Designing a minibinder against a DinB-like protein

The target is a DinB-like domain-containing protein from Cytophagales.

Target sequence: MQKLATASDLQARLQTVLDVVEREFATLTEEQLRWRPAPDRWSIVECLQHLNLAERFYIHNIQHKVDALALVQTNPVDQLLVSDLVGKAMLFVVDPQTRVRLPAPGVIYPRKAADLMPADVVRQFVDLQTLLSTQLNKAVYLDWNREKVMSLFGNWLKLRLGDAFRMLVAHTERHMNQAMRVKAEMDTFVT

Starting binder: MTLEEVIKELEKFLESAPSNSPTARFARLMLELAKEAKESVSDSDYESALKFFEQRLRFILDNDQ

Co-folded model of the target and the binder:
């Protein structure tokens, strides 16, 4: 799996995510964004807030590393991406084929929908995914196998930059799919 | 529970698990990481590492096939 082809794929997938938000979520009322299909299932806004809480740490750490290391270059260097054990483990968890959730740490568990400000949550989501897209473009000039970022689990567990990008996009897509399923259920539950 | 006990539970699971199931592959990844963490994790990181591995062990045992 080549870095430049992977970066292009991840960018296209991020753009699809942002298009879904604009097309499907930006037109919804606050009540619709807060609507839960069941007491134990997240609303659309809770899915987005989970993504904001879970990913902002990684996205900001990537930004700091990329901005500190990436200089303007005319020709990005390609490379074969290699996941280490940490990367393989993290990618396994976000893989849609897994189907089972690990419990979220309390710091990334969304508050109840009634306590959320839906417009702020959606705006933060768009801002964070846009920032990730910007960092992805800048990062093509870096070594994605050598550079690492700290995980939510602490400095003892670091992700290779390539694995971090892949994990974030896959994790975003997992919960975007979840949010779209909620929207589909809401649309069939038309009042 | 300790990292040593987590390692023993993962080894026990893998002795009886189907060799190529998704859960067995994840358990092998966790076992390798737990062994590395046992040798390298600082005292200040130990509890965080233990929580990480305990949660994944619980997932593995609950999804045994």

All structures and outcomes here are computed predictions, with nothing measured by experiment.

In the starting binder, Ala37 grazes the target's Trp156 and Phe53 rests against it. Binder Phe52 meets target Met90, Phe153, Trp156 and Leu157, and binder Phe59 meets target Val100 and Leu102. Suppose A37F+F52Y+F53Y+F59M were present. Would this be a poorer binder? Yes, far poorer by prediction, with no reliable placement on the target. Burying new hydroxyl groups may be costly, but the mutations cannot be judged separately.

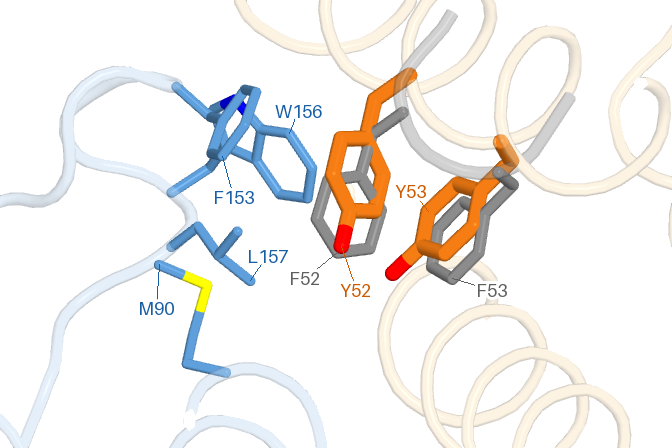
F52Y and F53Y, old side chains in gray and new in orange, with target Met90, Phe153, Trp156 and Leu157 in blue. In every panel, a dashed line is a polar contact in that particular model; only those that persist from model to model count as bonds in the text.

Binder Ser48 hydrogen-bonds to the backbone of target Phe153. Is S48Q expected to enhance or reduce affinity? It is expected to enhance it, and this variant becomes the working design. Glutamine loses the bond and only brushes target Phe153, Gly154 and Trp156, so the contacts do not explain the gain.

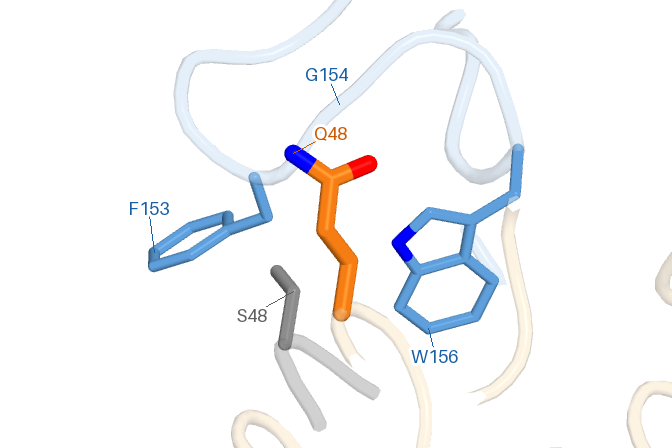
S48Q beside target Phe153, Gly154 and Trp156.

Binder Glu32 touches target Leu85, while binder Asp45, Phe52 and Arg56 cover the patch around target Phe153 and Trp156. Is E32D+D45Y+F52Y+R56Y predicted to strengthen or weaken binding? It is predicted to weaken it greatly, leaving no convincing complex. Three new tyrosines may crowd this face of the binder's third helix.

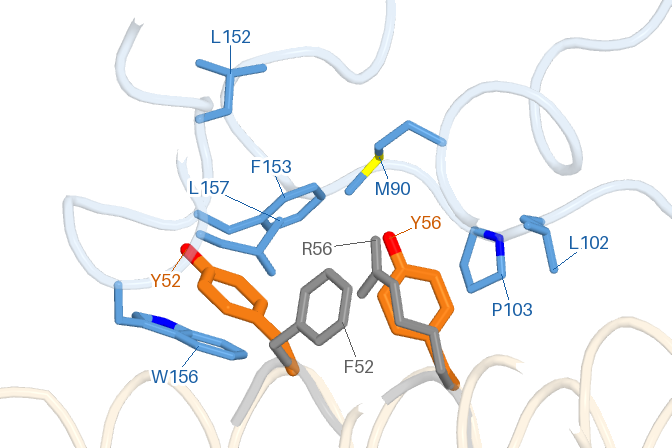
F52Y and R56Y near target Met90, Leu102, Phe153 and Trp156.

Phe26, in the binder's second helix, sits against target Phe92, Val93, Val100 and Leu102. How does F26M alter recognition of the target? Predicted recognition worsens sharply. Methionine keeps target Phe92 and Val93 but loses Val100 and Leu102, suggesting that a broad ring better bridges the target's helix and neighbouring loop.

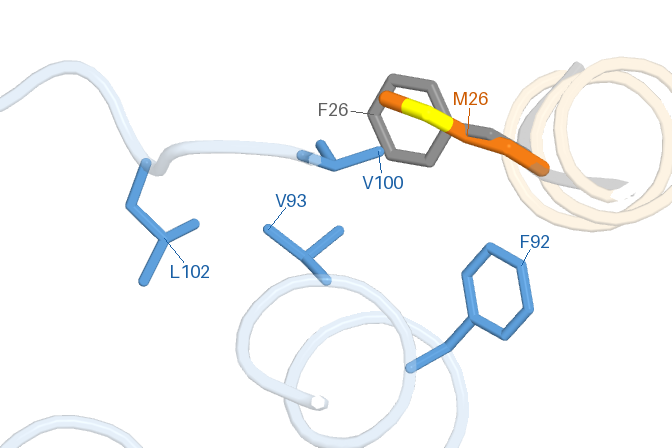
F26M with target Phe92, Val93, Val100 and Leu102.

Binder Pro22 touches target Thr98, binder Leu29 meets target Lys88 and Phe92, and binder Phe59 lies along target Val100, Arg101 and Leu102. Binder Gln55 has no lasting contact. How does P22D+L29F+Q55M+F59Y compare with the working design? It probably outperforms it, and all four mutations are carried forward.

The new Asp22 and Tyr59 hydrogen-bond to the backbone of target Arg99 and Arg101, respectively. Binder Phe29 extends its reach to target Leu85 and Ala89, while binder Met55 finds no steady partner. Loops often leave backbone groups free for bonding, so both the bonds and the wider packing may help, though no mutation is isolated.

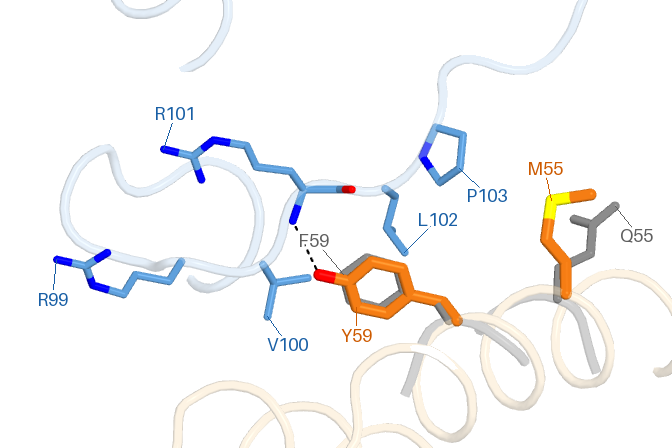
F59Y and Q55M with the target loop from Arg99 to Pro103.

In this new setting, binder Phe26 still contacts target Phe92, Val93, Val100 and Leu102. Suppose F26M were present now. Would the binder be poorer? Yes, it is predicted to be poorer. Methionine holds target Leu102 this time but again misses Val100. Although binder Arg56 gains a bond to the backbone of target Pro103, the ring still seems the better fit.

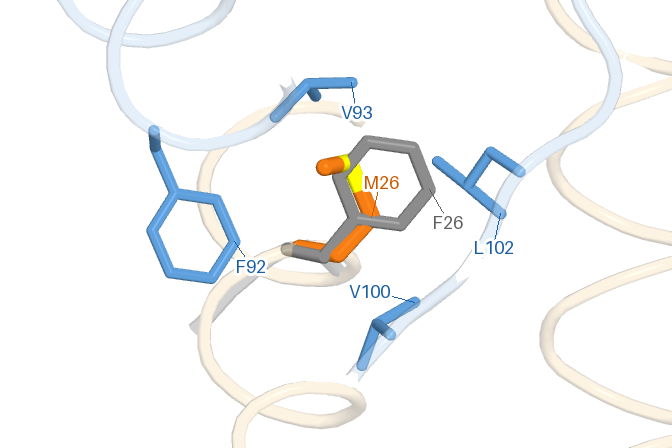
F26M among target Phe92, Val93, Val100 and Leu102.

Binder Glu32 leans on target Leu85. Is the charge reversal E32R expected to enhance or reduce affinity? It is expected to do neither, and glutamate stays. Arginine touches the same leucine, so the contact probably depends on the side chain's carbon stem more than its charge.

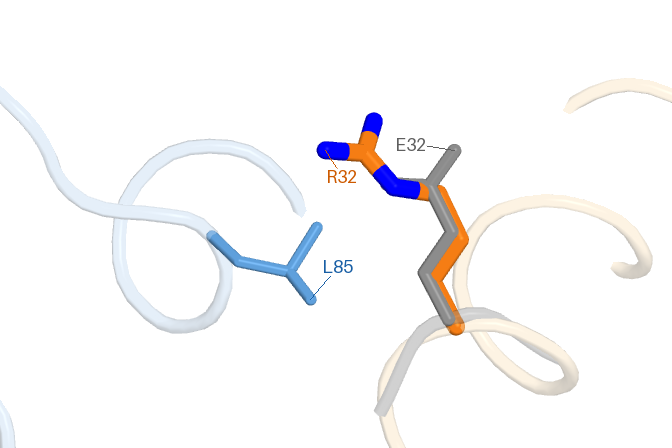
E32R beside target Leu85.

Binder Phe26 occupies the patch around target Phe92. Binder Glu32, Leu33 and Glu36 all meet target Leu85, with Leu33 also reaching target Val86. Does F26N+E32L+L33F+E36R strengthen or weaken predicted binding? It weakens it severely, and the modelled placement becomes uncertain. Swapping a ring for small, polar asparagine is one plausible cause among the four changes.

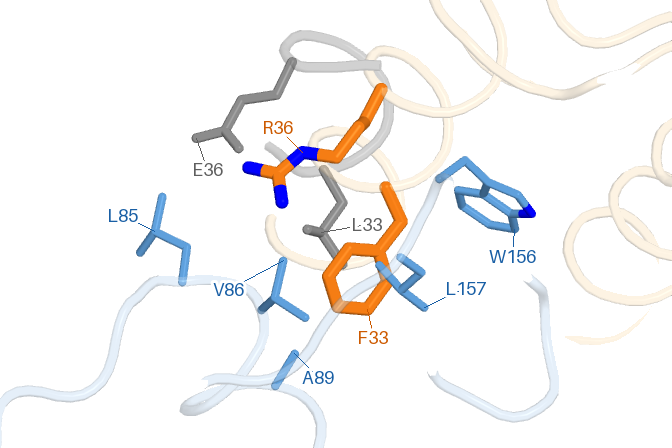
L33F and E36R near target Leu85, Val86 and Ala89.

Binder Arg25 touches target Phe92, and binder Phe29 spans target Leu85, Lys88, Ala89 and Phe92. Binder Glu32 meets target Leu85, while binder Gln48 skims the target's Phe153 loop. How does R25E+F29I+E32A+Q48L alter recognition? Modelled recognition becomes much worse. Although the new Leu48 settles against target Phe153, binder positions 22, 25 and 29 all lose target Phe92, and binder Asp22 loses its backbone bond. Uncovering that target ring likely contributes.

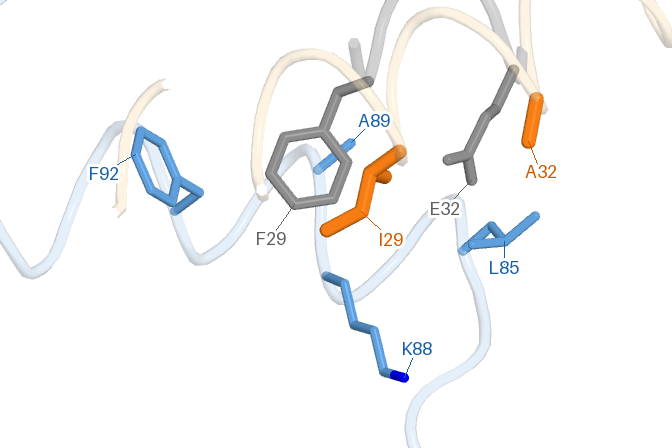
F29I and E32A with target Leu85, Lys88, Ala89 and Phe92.

Binder Arg25 and Glu36 touch target Phe92 and Leu85, respectively. Binder Gln48 brushes the target's Phe153 loop, and binder Tyr59 bonds to target Arg101. How does R25Y+E36Q+Q48E+Y59M compare with the working design? It probably underperforms it. The new Tyr25 keeps its partner, and Gln36 and Glu48 make only faint contact. Binder Met59 touches target Leu102 and Pro103 but lacks the tyrosine's bond. That loss may matter, even though binder Asn63 now bonds to the backbone of target Arg101.

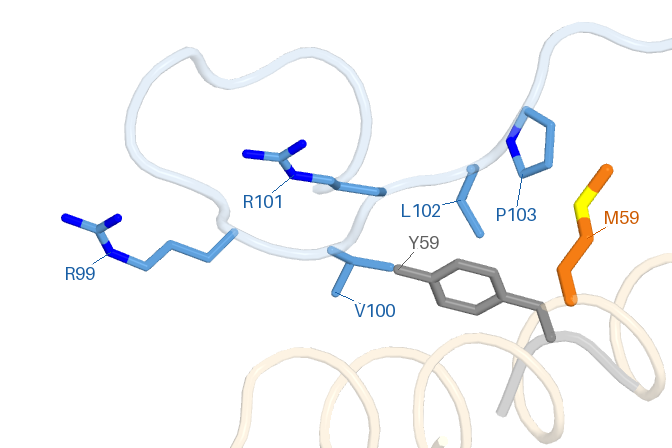
Y59M along the target loop from Arg99 to Pro103.

Binder Asp22, Phe26 and Phe29 gather around target Phe92, and binder Phe53 rests on target Trp156. Suppose D22Q+F26M+F29D+F53V were present. Would the binder be poorer? Yes, far poorer in the prediction, with no trustworthy arrangement of the pair. F26M is already unfavorable alone, and removing two more rings while putting a charge against a largely nonpolar surface probably adds to the harm.

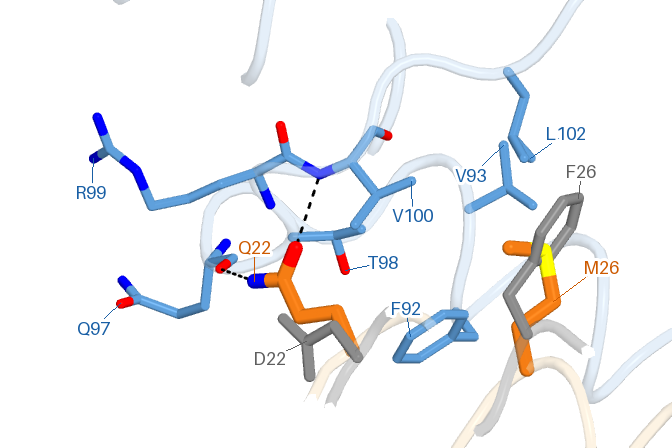
D22Q and F26M near target Phe92, Val93, Thr98 and Arg99.

Binder Phe52 and Phe53 share target Trp156, binder Arg56 touches target Leu102 and Phe153, and binder Glu32 meets target Leu85. Is E32Q+F52M+F53W+R56I expected to enhance or reduce affinity? It is expected to reduce it greatly. No dependable complex emerges, perhaps because the reshaped side chains no longer fit around the target's tryptophan.

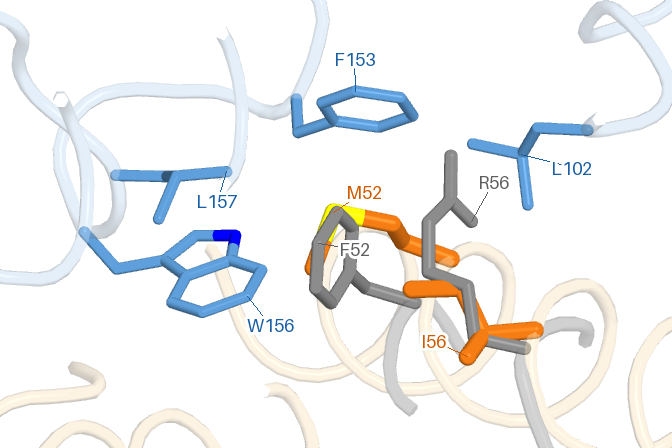
F52M and R56I with target Leu102, Phe153, Trp156 and Leu157.

Ala49, in the binder's third helix, presses its methyl group against target Trp156. Is A49G predicted to strengthen or weaken binding? It is predicted to weaken it drastically, and the binder has no settled position. Glycine removes the methyl and tends to loosen helices, either of which could explain the result.

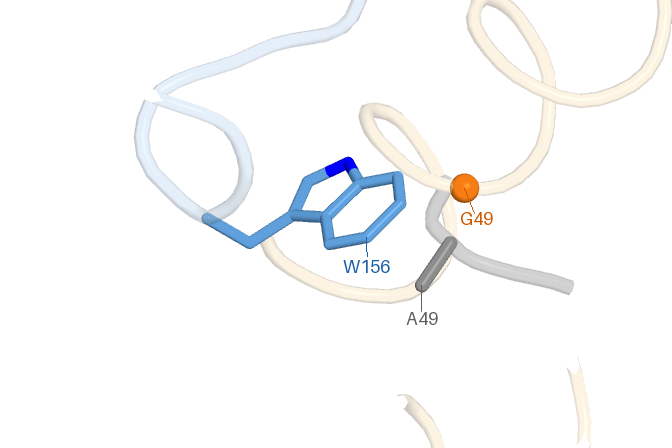
A49G, laid onto the earlier design's pose, beside target Trp156.

Binder Met30 grazes target Ala89, binder Glu32 and Leu33 meet target Leu85, and binder Ala49 faces target Trp156. How does M30L+E32D+L33R+A49V alter recognition? Predicted recognition is far worse, without a credible docking. Arginine may bring charge into a greasy contact, and valine may be too bulky for the alanine's place.

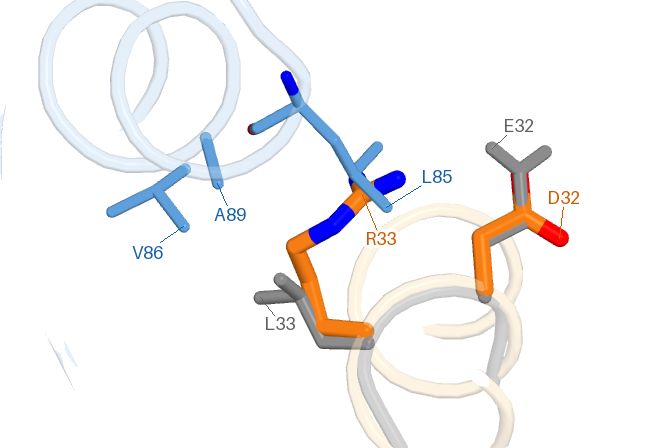
L33R and E32D, laid onto the earlier design's pose, near target Leu85, Val86 and Ala89.

Binder Thr23 just reaches target Val100, and binder Phe26 contacts target Phe92, Val93, Val100 and Leu102. Binder Lys35 has no steady partner, while binder Arg56 touches target Leu102 and Phe153. How does T23I+F26W+K35R+R56Q compare with the working design? It probably outperforms it, and all four are kept.

The new Ile23 rests on target Val100, and binder Trp26 adds target Ala89 to the old ring's partners. Binder Gln56 hydrogen-bonds to the backbone of target Pro103, and binder Met55 now reaches target Pro103 and Ala104. Binder Arg35 stays out of the interface. Fuller nonpolar packing and another backbone bond may share the credit.

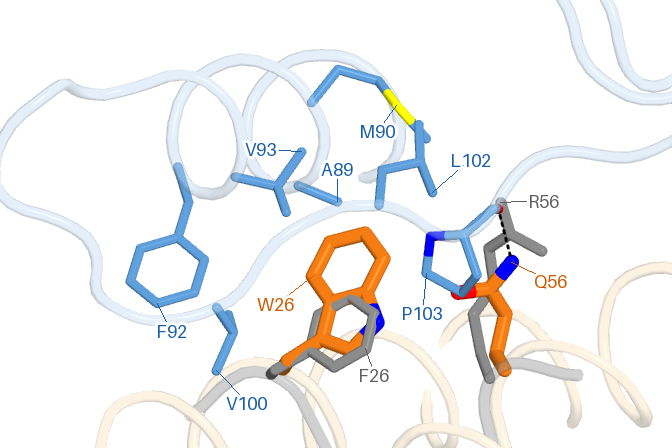
F26W and R56Q with target Ala89, Phe92, Val93, Val100, Leu102 and Pro103.

Binder Leu33 nestles against target Leu85 and Val86. Suppose L33Q were present. Would the binder be poorer? Yes, it is predicted to be much poorer, with no well-defined complex. Glutamine is similar in size but polar, which suggests that this spot needs a hydrophobic side chain.

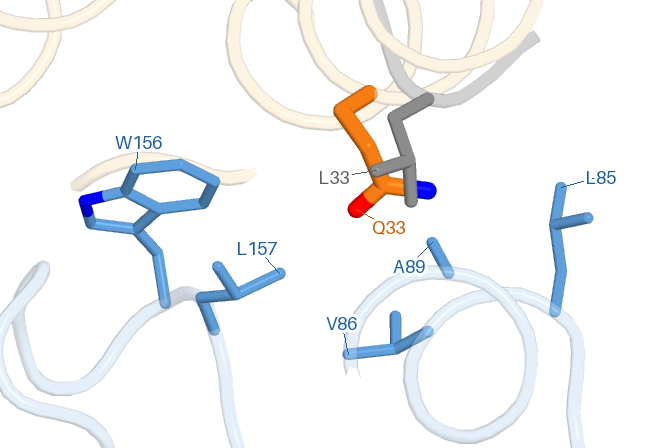
L33Q near target Leu85, Val86, Trp156 and Leu157.

The best design overall carries P22D+T23I+F26W+L29F+K35R+S48Q+Q55M+R56Q+F59Y. It is predicted to be far better than the start, with a confidently modelled interface.

Final binder: MTLEEVIKELEKFLESAPSNSDIARWARFMLELAREAKESVSDSDYEQALKFFEMQLRYILDNDQ

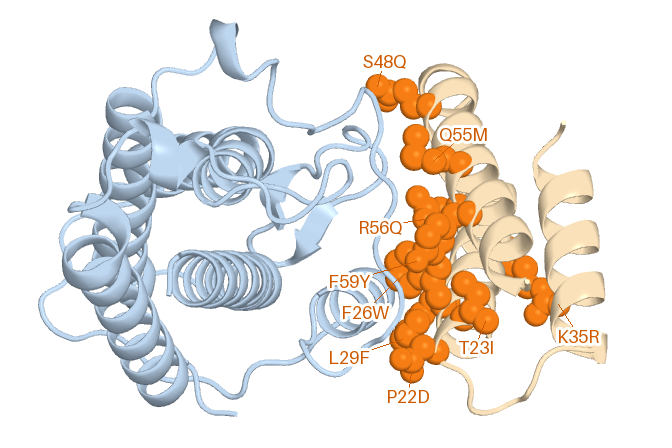
The final complex, target in pale blue and binder in pale orange, with side chains that differ from the start as orange spheres.

What, then, does this target want? On the binder's second helix, the predictions favor a large aromatic residue at 26 to bridge target Phe92 and the Val100 loop, phenylalanine at 29 along the target helix, and leucine at 33 against target Leu85 and Val86. Binder position 32 accepts glutamate or arginine. Around target Trp156, they favor keeping binder Ala49 and probably Phe52 and Phe53, although those rings were changed only in groups. Binder Gln48 is preferred to serine for no evident reason.

Along the target loop from Arg99 to Pro103, the predictions favor side chains that hydrogen-bond to backbone, as binder Asp22, Gln56 and Tyr59 do, with nonpolar support from binder Ile23 and Met55. This evidence also comes from combined mutations. The clearest things to avoid are methionine at 26, polar glutamine at 33 and glycine at 49, each of which lowers predicted binding on its own.